Scientist: The target is bacterial single-stranded DNA-binding protein: MYGEATFSIIGNVGQIRQAGSTLKVSLCANYSRKDNRGNWADDPHWNTVTVFHEPTQKFIREYVRKGDMVRVTGVMREGRYDKDGETVFTHDLISLRFSRLGPKREDSEAEPQPPAPAGDDLDDKIPF

The starting binder is: SSRAERRERKNAPVRARLYVKWRRMFSKRTSERAHIRREYQQEVDQNGKSKEAKAEFNQLMADSKADWQQKNAELGRQAAREEAAN

Predicted starting complex, target first:
Amino acid sequence: MYGEATFSIIGNVGQIRQAGSTLKVSLCANYSRKDNRGNWADDPHWNTVTVFHEPTQKFIREYVRKGDMVRVTGVMREGRYDKDGETVFTHDLISLRFSRLGPKREDSEAEPQPPAPAGDDLDDKIPF
Amino acid sequence: SSRAERRERKNAPVRARLYVKWRRMFSKRTSERAHIRREYQQEVDQNGKSKEAKAEFNQLMADSKADWQQKNAELGRQAAREEAAN
């Protein structure tokens, strides 16, 4: 008899980073909902998935960029460690399928991007 | 009413809509940075502090800051374009 613990995430890609022989990809699943005033409110939920499969890593490096909508499915693995005499449990998300959603990119470069701003925006000011 | 007041009335719906977009961007950024911090704390808890882990954390935070600066400036330019069209 076999068990199964799986996950499915549809979300926007945040950061893609190398971690040893794996890639780690952060994904934002935004559970947008209407608030009491009828306005859409964000409810972003970030999770990081780990990709071991080398052909999938190559696909991600070549075709997946920050902001892309993707669908990722895979298995959940329990992790744990000790902190101050207490056991802390984690849920490791291991990708088995990784698909980019939406239209294919053109063969040309992405749409032109505006120049970087001249000033520093550390104040978190609304720019209008 | 003055010309300036009439223009402000025309632009109020633009600013309200773009403010909602700004709030959504800001919320996503705040959540992203919280996630980066949680993962760094977990790394430290499991494997101890290291120069490599700290450097990765600093890079991830810097990338988030650069992305925010770009997107925030783009929103400002959008607002200026739409207001000029009114």

Colleague: Every structure and binding effect here is computed, with nothing measured.

Scientist: What does R77K do in the binder's second helix?

Colleague: It is predicted to impair binding severely. Arg77 rests against target Pro114, whereas the lysine variant cannot be placed reliably on the target. The positive charge is preserved, so arginine's broad, flat tip may matter, but that contact hardly explains so large a loss.

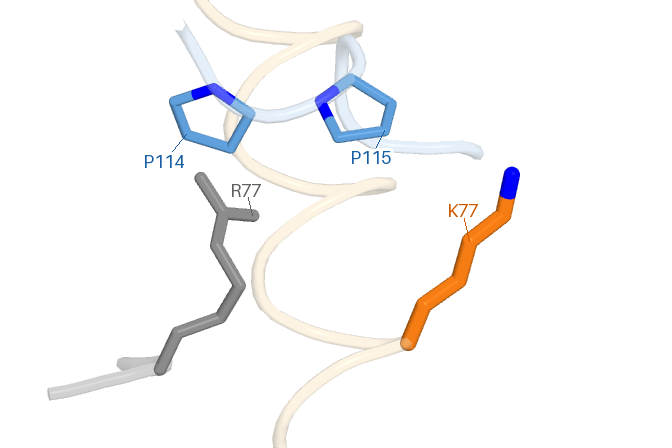
R77K laid onto the earlier pose near Pro114 and Pro115, with the old side chain gray, the new one orange and target residues blue. In every panel, a dashed line is a polar contact in that particular model; the discussion ignores those that don't recur across predictions.

Scientist: And Y19F, in the first helix?

Colleague: Predicted binding suffers badly. Tyr19 lies against Ile126 and Phe128 at the end of the target's tail, and with phenylalanine the binding arrangement becomes uncertain. Only a hydroxyl is removed, and the contacts don't reveal why it would matter.

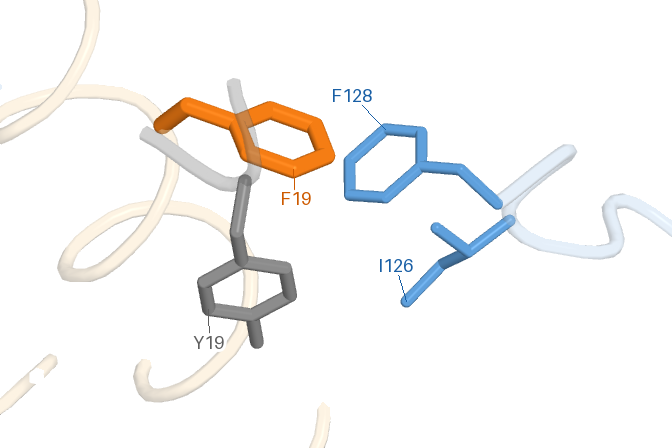
Y19F overlaid on the earlier pose, with target Ile126 and Phe128.

Scientist: What about L18V with R29K?

Colleague: The pair is predicted to impair binding greatly. In the baseline, still the starting design, Leu18 touches target Phe128 and Arg29 forms a salt bridge with target Asp124. The variant has no dependable pose. Shorter valine may fall short of the ring, but either swap could be responsible.

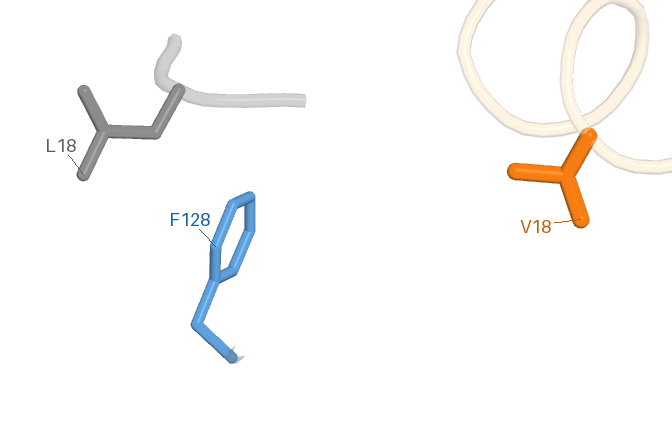
L18V overlaid on the earlier pose, with target Phe128.

Scientist: How do V20I and E56K fare?

Colleague: They are predicted to impair binding. Neither valine nor isoleucine at binder position 20 keeps a consistent hold on the target. Glu56, in the second helix, makes a salt bridge with target Arg17, which lysine only grazes. Putting a positive charge beside that arginine is the likelier cost.

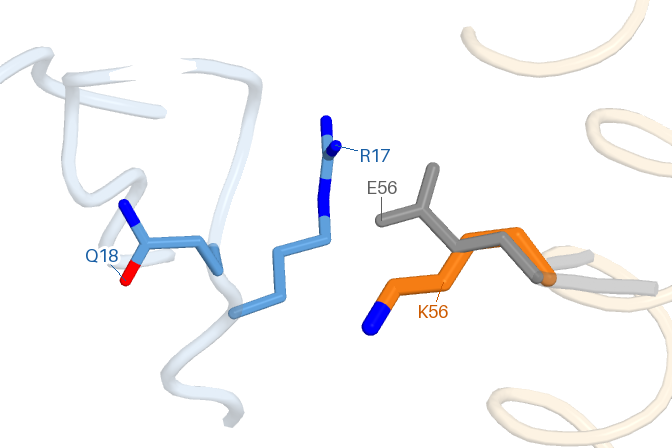
E56K near target Arg17 and Gln18.

Scientist: Suppose the binder gets E32W and L60M?

Colleague: Binding is predicted to weaken. Trp32 keeps Glu32's contact with target Trp46 and reaches Gln15 and Ser26, but gives up the salt bridge to Lys66. Met60 still touches target Gln15, without Leu60's backbone hydrogen bond to it or its contact with Arg17. The added bulk apparently doesn't repay those losses.

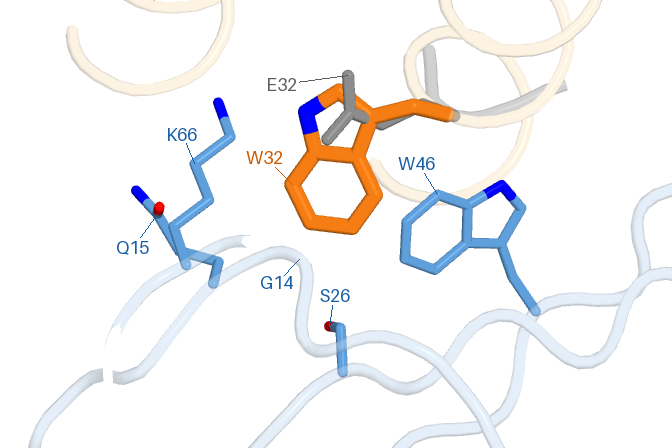
E32W among target Gly14, Gln15, Ser26, Trp46 and Lys66.

Scientist: And E32Q together with W68Y?

Colleague: This variant is predicted to improve binding and becomes the baseline. Gln32 stays against target Trp46, though the Lys66 salt bridge goes. Trp68 only brushed target Asp124, while Tyr68 sits against Asp123 and hydrogen-bonds to its backbone. Binder Arg23 also gains bonds to target Trp40 and Asp42. Tyrosine may suit the polar tail better, but the swaps' contributions can't be separated.

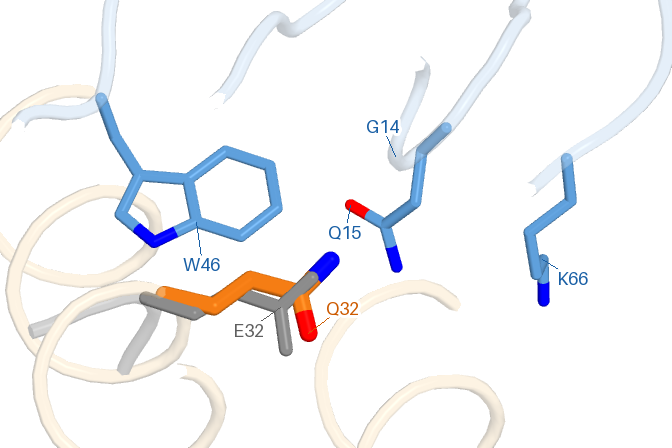
E32Q beside target Gly14, Gln15, Trp46 and Lys66.

Scientist: What happens with L18Q and R77F?

Colleague: A large drop in binding is predicted. Gln18 touches target Phe128, as leucine did, and Phe77 leans on target Pro114, which arginine now only skims. Elsewhere, binder Arg23, Asn72 and Leu75 lose contacts. A polar amide may be a poorer partner for the Phe128 ring, although the second swap clouds that reading.

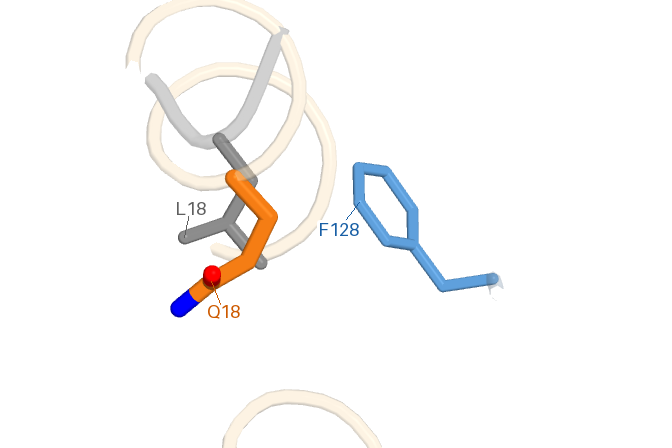
L18Q beside target Phe128.

Scientist: How about K65H and N72F, both in the second helix?

Colleague: Together they are predicted to impair binding. Lys65 lightly touches target Asp123, and histidine makes no lasting contact. Phe72 spreads over target Lys125, Ile126 and Pro127, but cannot make Asn72's hydrogen bond to the Leu122 backbone. Binder Trp22 also loses Lys125 and Pro127, so the new ring may be competing with it for the tail.

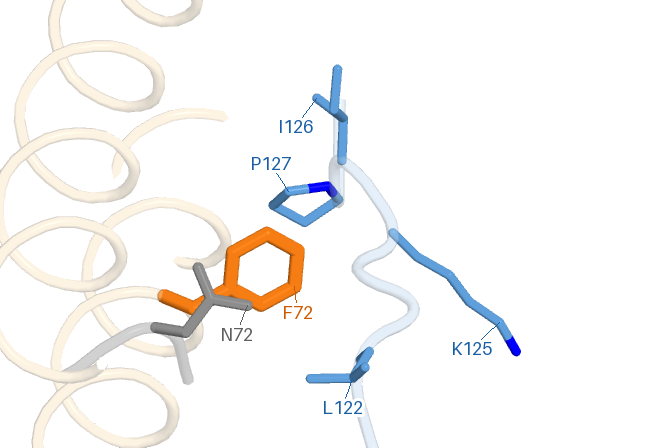
N72F with target Leu122, Lys125, Ile126 and Pro127.

Scientist: And R29F alone?

Colleague: It is predicted to improve binding, so it carries forward. Arg29's salt bridge, by now with target Asp123, gives way to a glancing contact with Leu122. Meanwhile binder Tyr19 regains target Phe128, Trp22 trades Lys125 for Asp124, and Arg33 hydrogen-bonds to the Asp120 backbone. The benefit may come from the tail resettling, since the new ring touches so little.

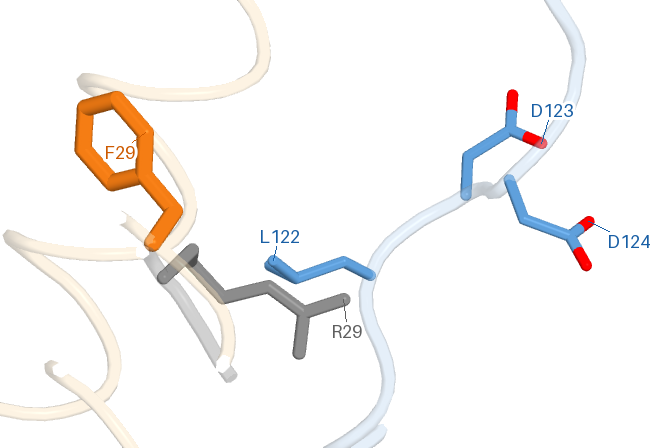
R29F near target Leu122, Asp123 and Asp124.

Scientist: What do L18A and L60Y do?

Colleague: They are predicted to impair binding sharply. Ala18 lacks leucine's reach to target Phe128. Tyr60 still meets target Gln15 and hydrogen-bonds to the Ile16 backbone, but loses leucine's backbone bond to Gln15 and its Arg17 contact. The binder shifts, and its Arg33 and Lys65 lose contacts with the tail. Either the lost hydrophobic cover or the bulky ring could be at fault.

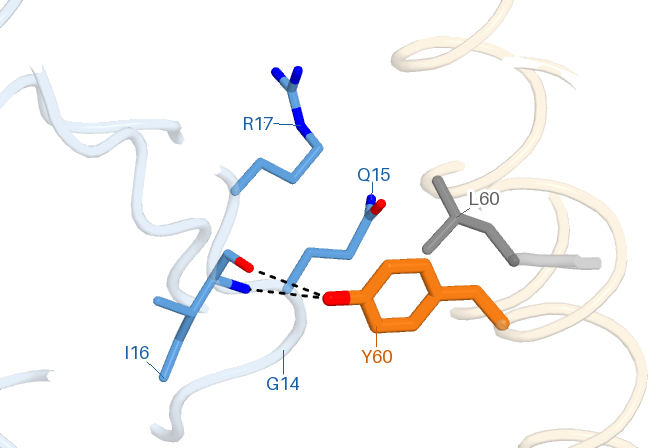
L60Y with target Gly14, Gln15, Ile16 and Arg17.

Scientist: What about K28M with L60R?

Colleague: Predicted binding improves, and both swaps join the baseline. Lys28 lay against target Trp46, while methionine just brushes it and Cys28. Arg60 preserves leucine's contacts with target Gln15 and Arg17, including the backbone bond, and adds a hydrogen bond to Gln15. That may outweigh the nearby positive charge of Arg17, though neither swap is tested alone.

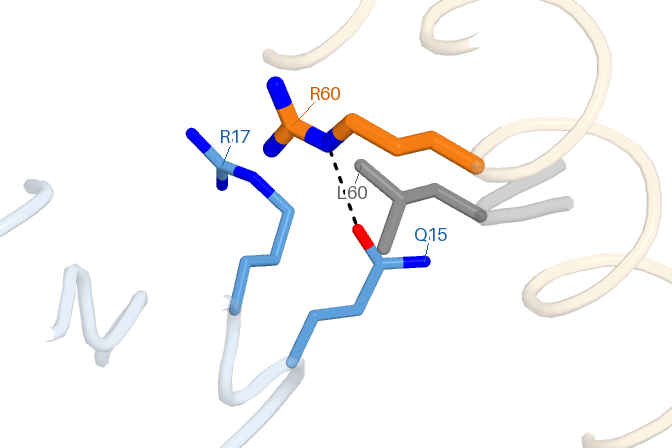
L60R beside target Gln15 and Arg17.

Scientist: And V20I by itself?

Colleague: It is predicted to leave binding essentially unchanged, so valine stays. Val20 now touches target Trp40, and isoleucine doesn't reliably do so, suggesting that this contact is dispensable. It also points toward E56K as the trouble in the earlier pair, albeit on a different baseline.

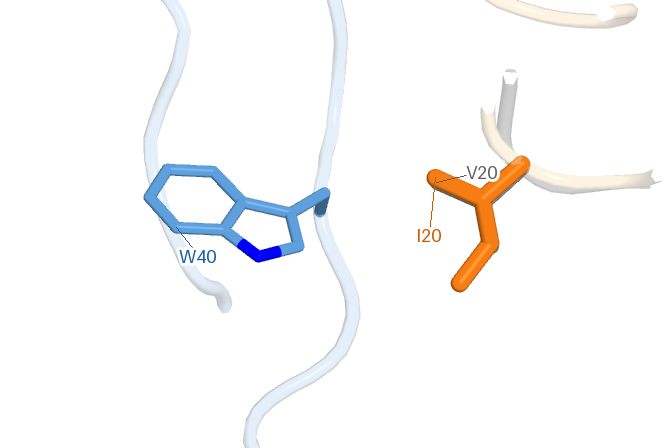
V20I near target Trp40.

Scientist: How does Q32L with H35Q turn out?

Colleague: The prediction is much weaker binding. Leu32 keeps glutamine's contact with target Trp46. His35 lies against target Trp46 and Asn47 and hydrogen-bonds to Thr48, whereas Gln35 retains only Trp46. The histidine ring may fit this strand particularly well, but the leucine could share the blame.

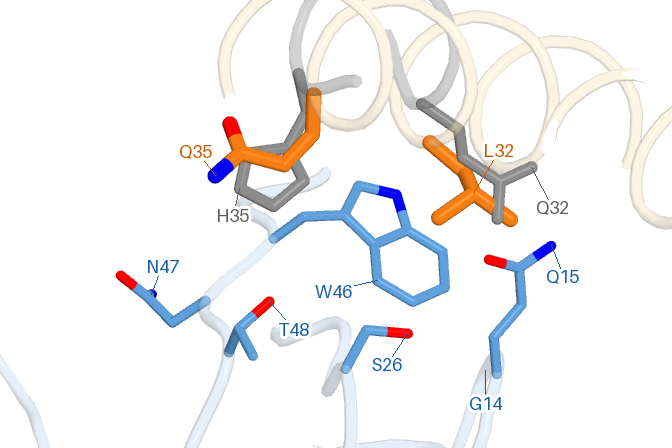
H35Q and Q32L with target Gly14, Gln15, Ser26, Trp46, Asn47 and Thr48.

Scientist: And E39R with Q46R, further along the first helix?

Colleague: These are predicted to impair binding heavily. Binder Glu39 hydrogen-bonds to target Thr48, and binder Gln46 rests on target Tyr81. With the arginines, no trustworthy pose emerges. Repulsion from target Arg17, Glu39's salt-bridge partner in the starting design, is one possible cause.

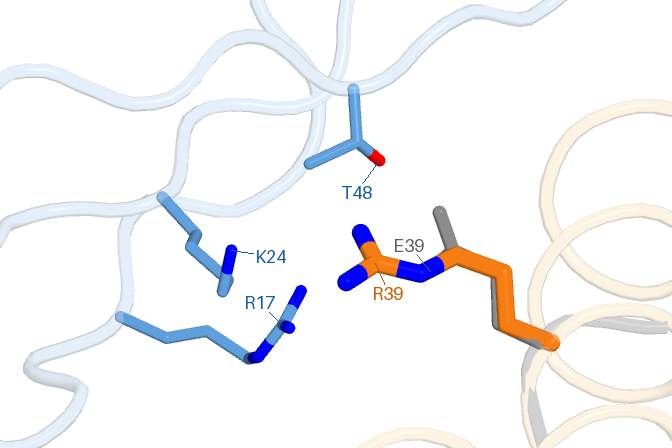
E39R overlaid on the earlier pose, with target Arg17, Lys24 and Thr48.

Scientist: What if Q32L is paired with E56N?

Colleague: Binding is predicted to fall steeply. Leu32 again stays against target Trp46, but neutral Asn56 replaces glutamate's salt bridge to target Arg17 with a faint touch. New salt bridges from binder Arg33 and Arg37 to target Asp120 don't compensate. The result fits a need for acid at position 56, though Q32L is common to two poor variants.

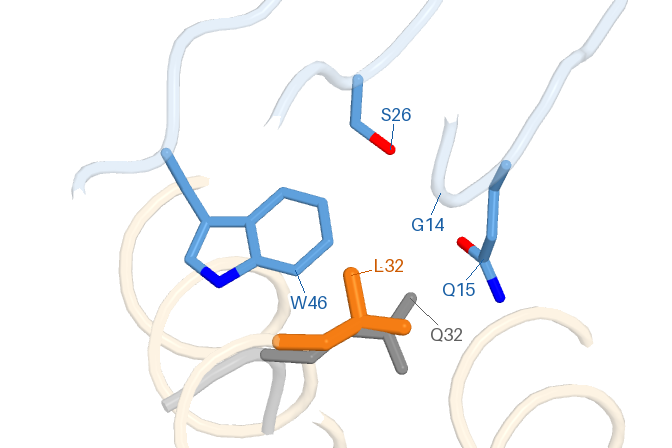
Q32L beside target Gly14, Gln15, Ser26 and Trp46.

Scientist: And R60Q with S64H?

Colleague: That combination is predicted to impair binding substantially. Gln60 touches target Gln15 but loses arginine's hydrogen bonds and its Arg17 contact. Ser64 only skimmed Gln15, and histidine meets target Leu122 instead. Binder Glu56 also loses its salt bridge, so a loosened grip around Gln15 and Arg17 is a plausible explanation.

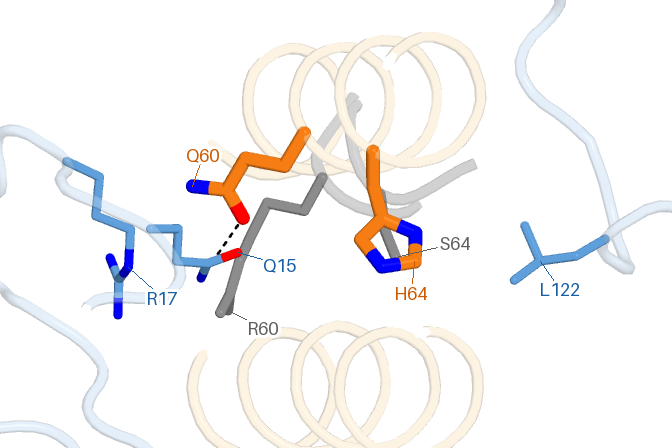
R60Q and S64H with target Gln15, Arg17 and Leu122.

Scientist: Which design comes out best overall?

Colleague: The one carrying K28M, R29F, E32Q, L60R and W68Y. It is predicted to bind far better than the start, with a confidently modelled interface.

Its sequence is: SSRAERRERKNAPVRARLYVKWRRMFSMFTSQRAHIRREYQQEVDQNGKSKEAKAEFNQRMADSKADYQQKNAELGRQAAREEAAN

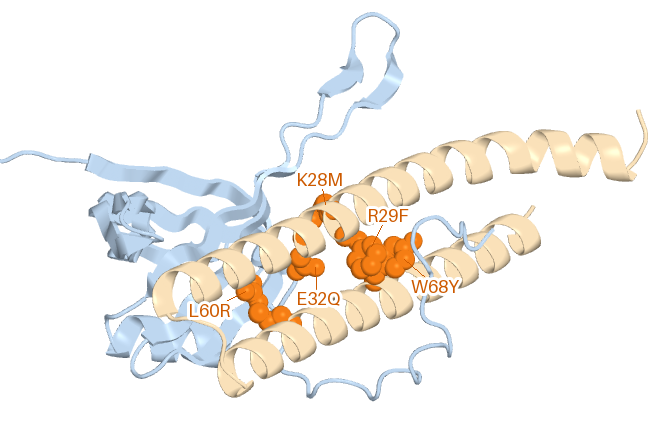
The final complex, with the target pale blue, the binder pale orange and the changed side chains as orange spheres.

Scientist: So what does this target want from a binder?

Colleague: The predictions favor holding both its folded core and its tail. On the core, they favor polar side chains: binder Gln32 against target Trp46, His35 and Glu39 bonding to Thr48, acidic Glu56 facing Arg17, and a long hydrogen-bond donor, Arg60, at Gln15. Binder Arg24 and Asp45 add salt bridges to target Asp42 and Lys83, though neither is varied.

Along the tail, they favor hydrophobic and aromatic surfaces, with binder Leu18, Tyr19 and Trp22 cradling target Ile126 through Phe128, and Tyr68 against Leu122. Phenylalanine at binder position 29 beats arginine despite the acidic residues nearby.

The clearest things to avoid are Y19F and R77K, each predicted to be very costly alone despite looking conservative. Paired swaps argue more tentatively against shrinking Leu18 or making it polar, removing the acids at 39 and 56, replacing His35, putting leucine or tryptophan at 32, or placing a ring at 72. At position 60, the favored designs keep both the backbone bond to target Gln15 and the contact with Arg17.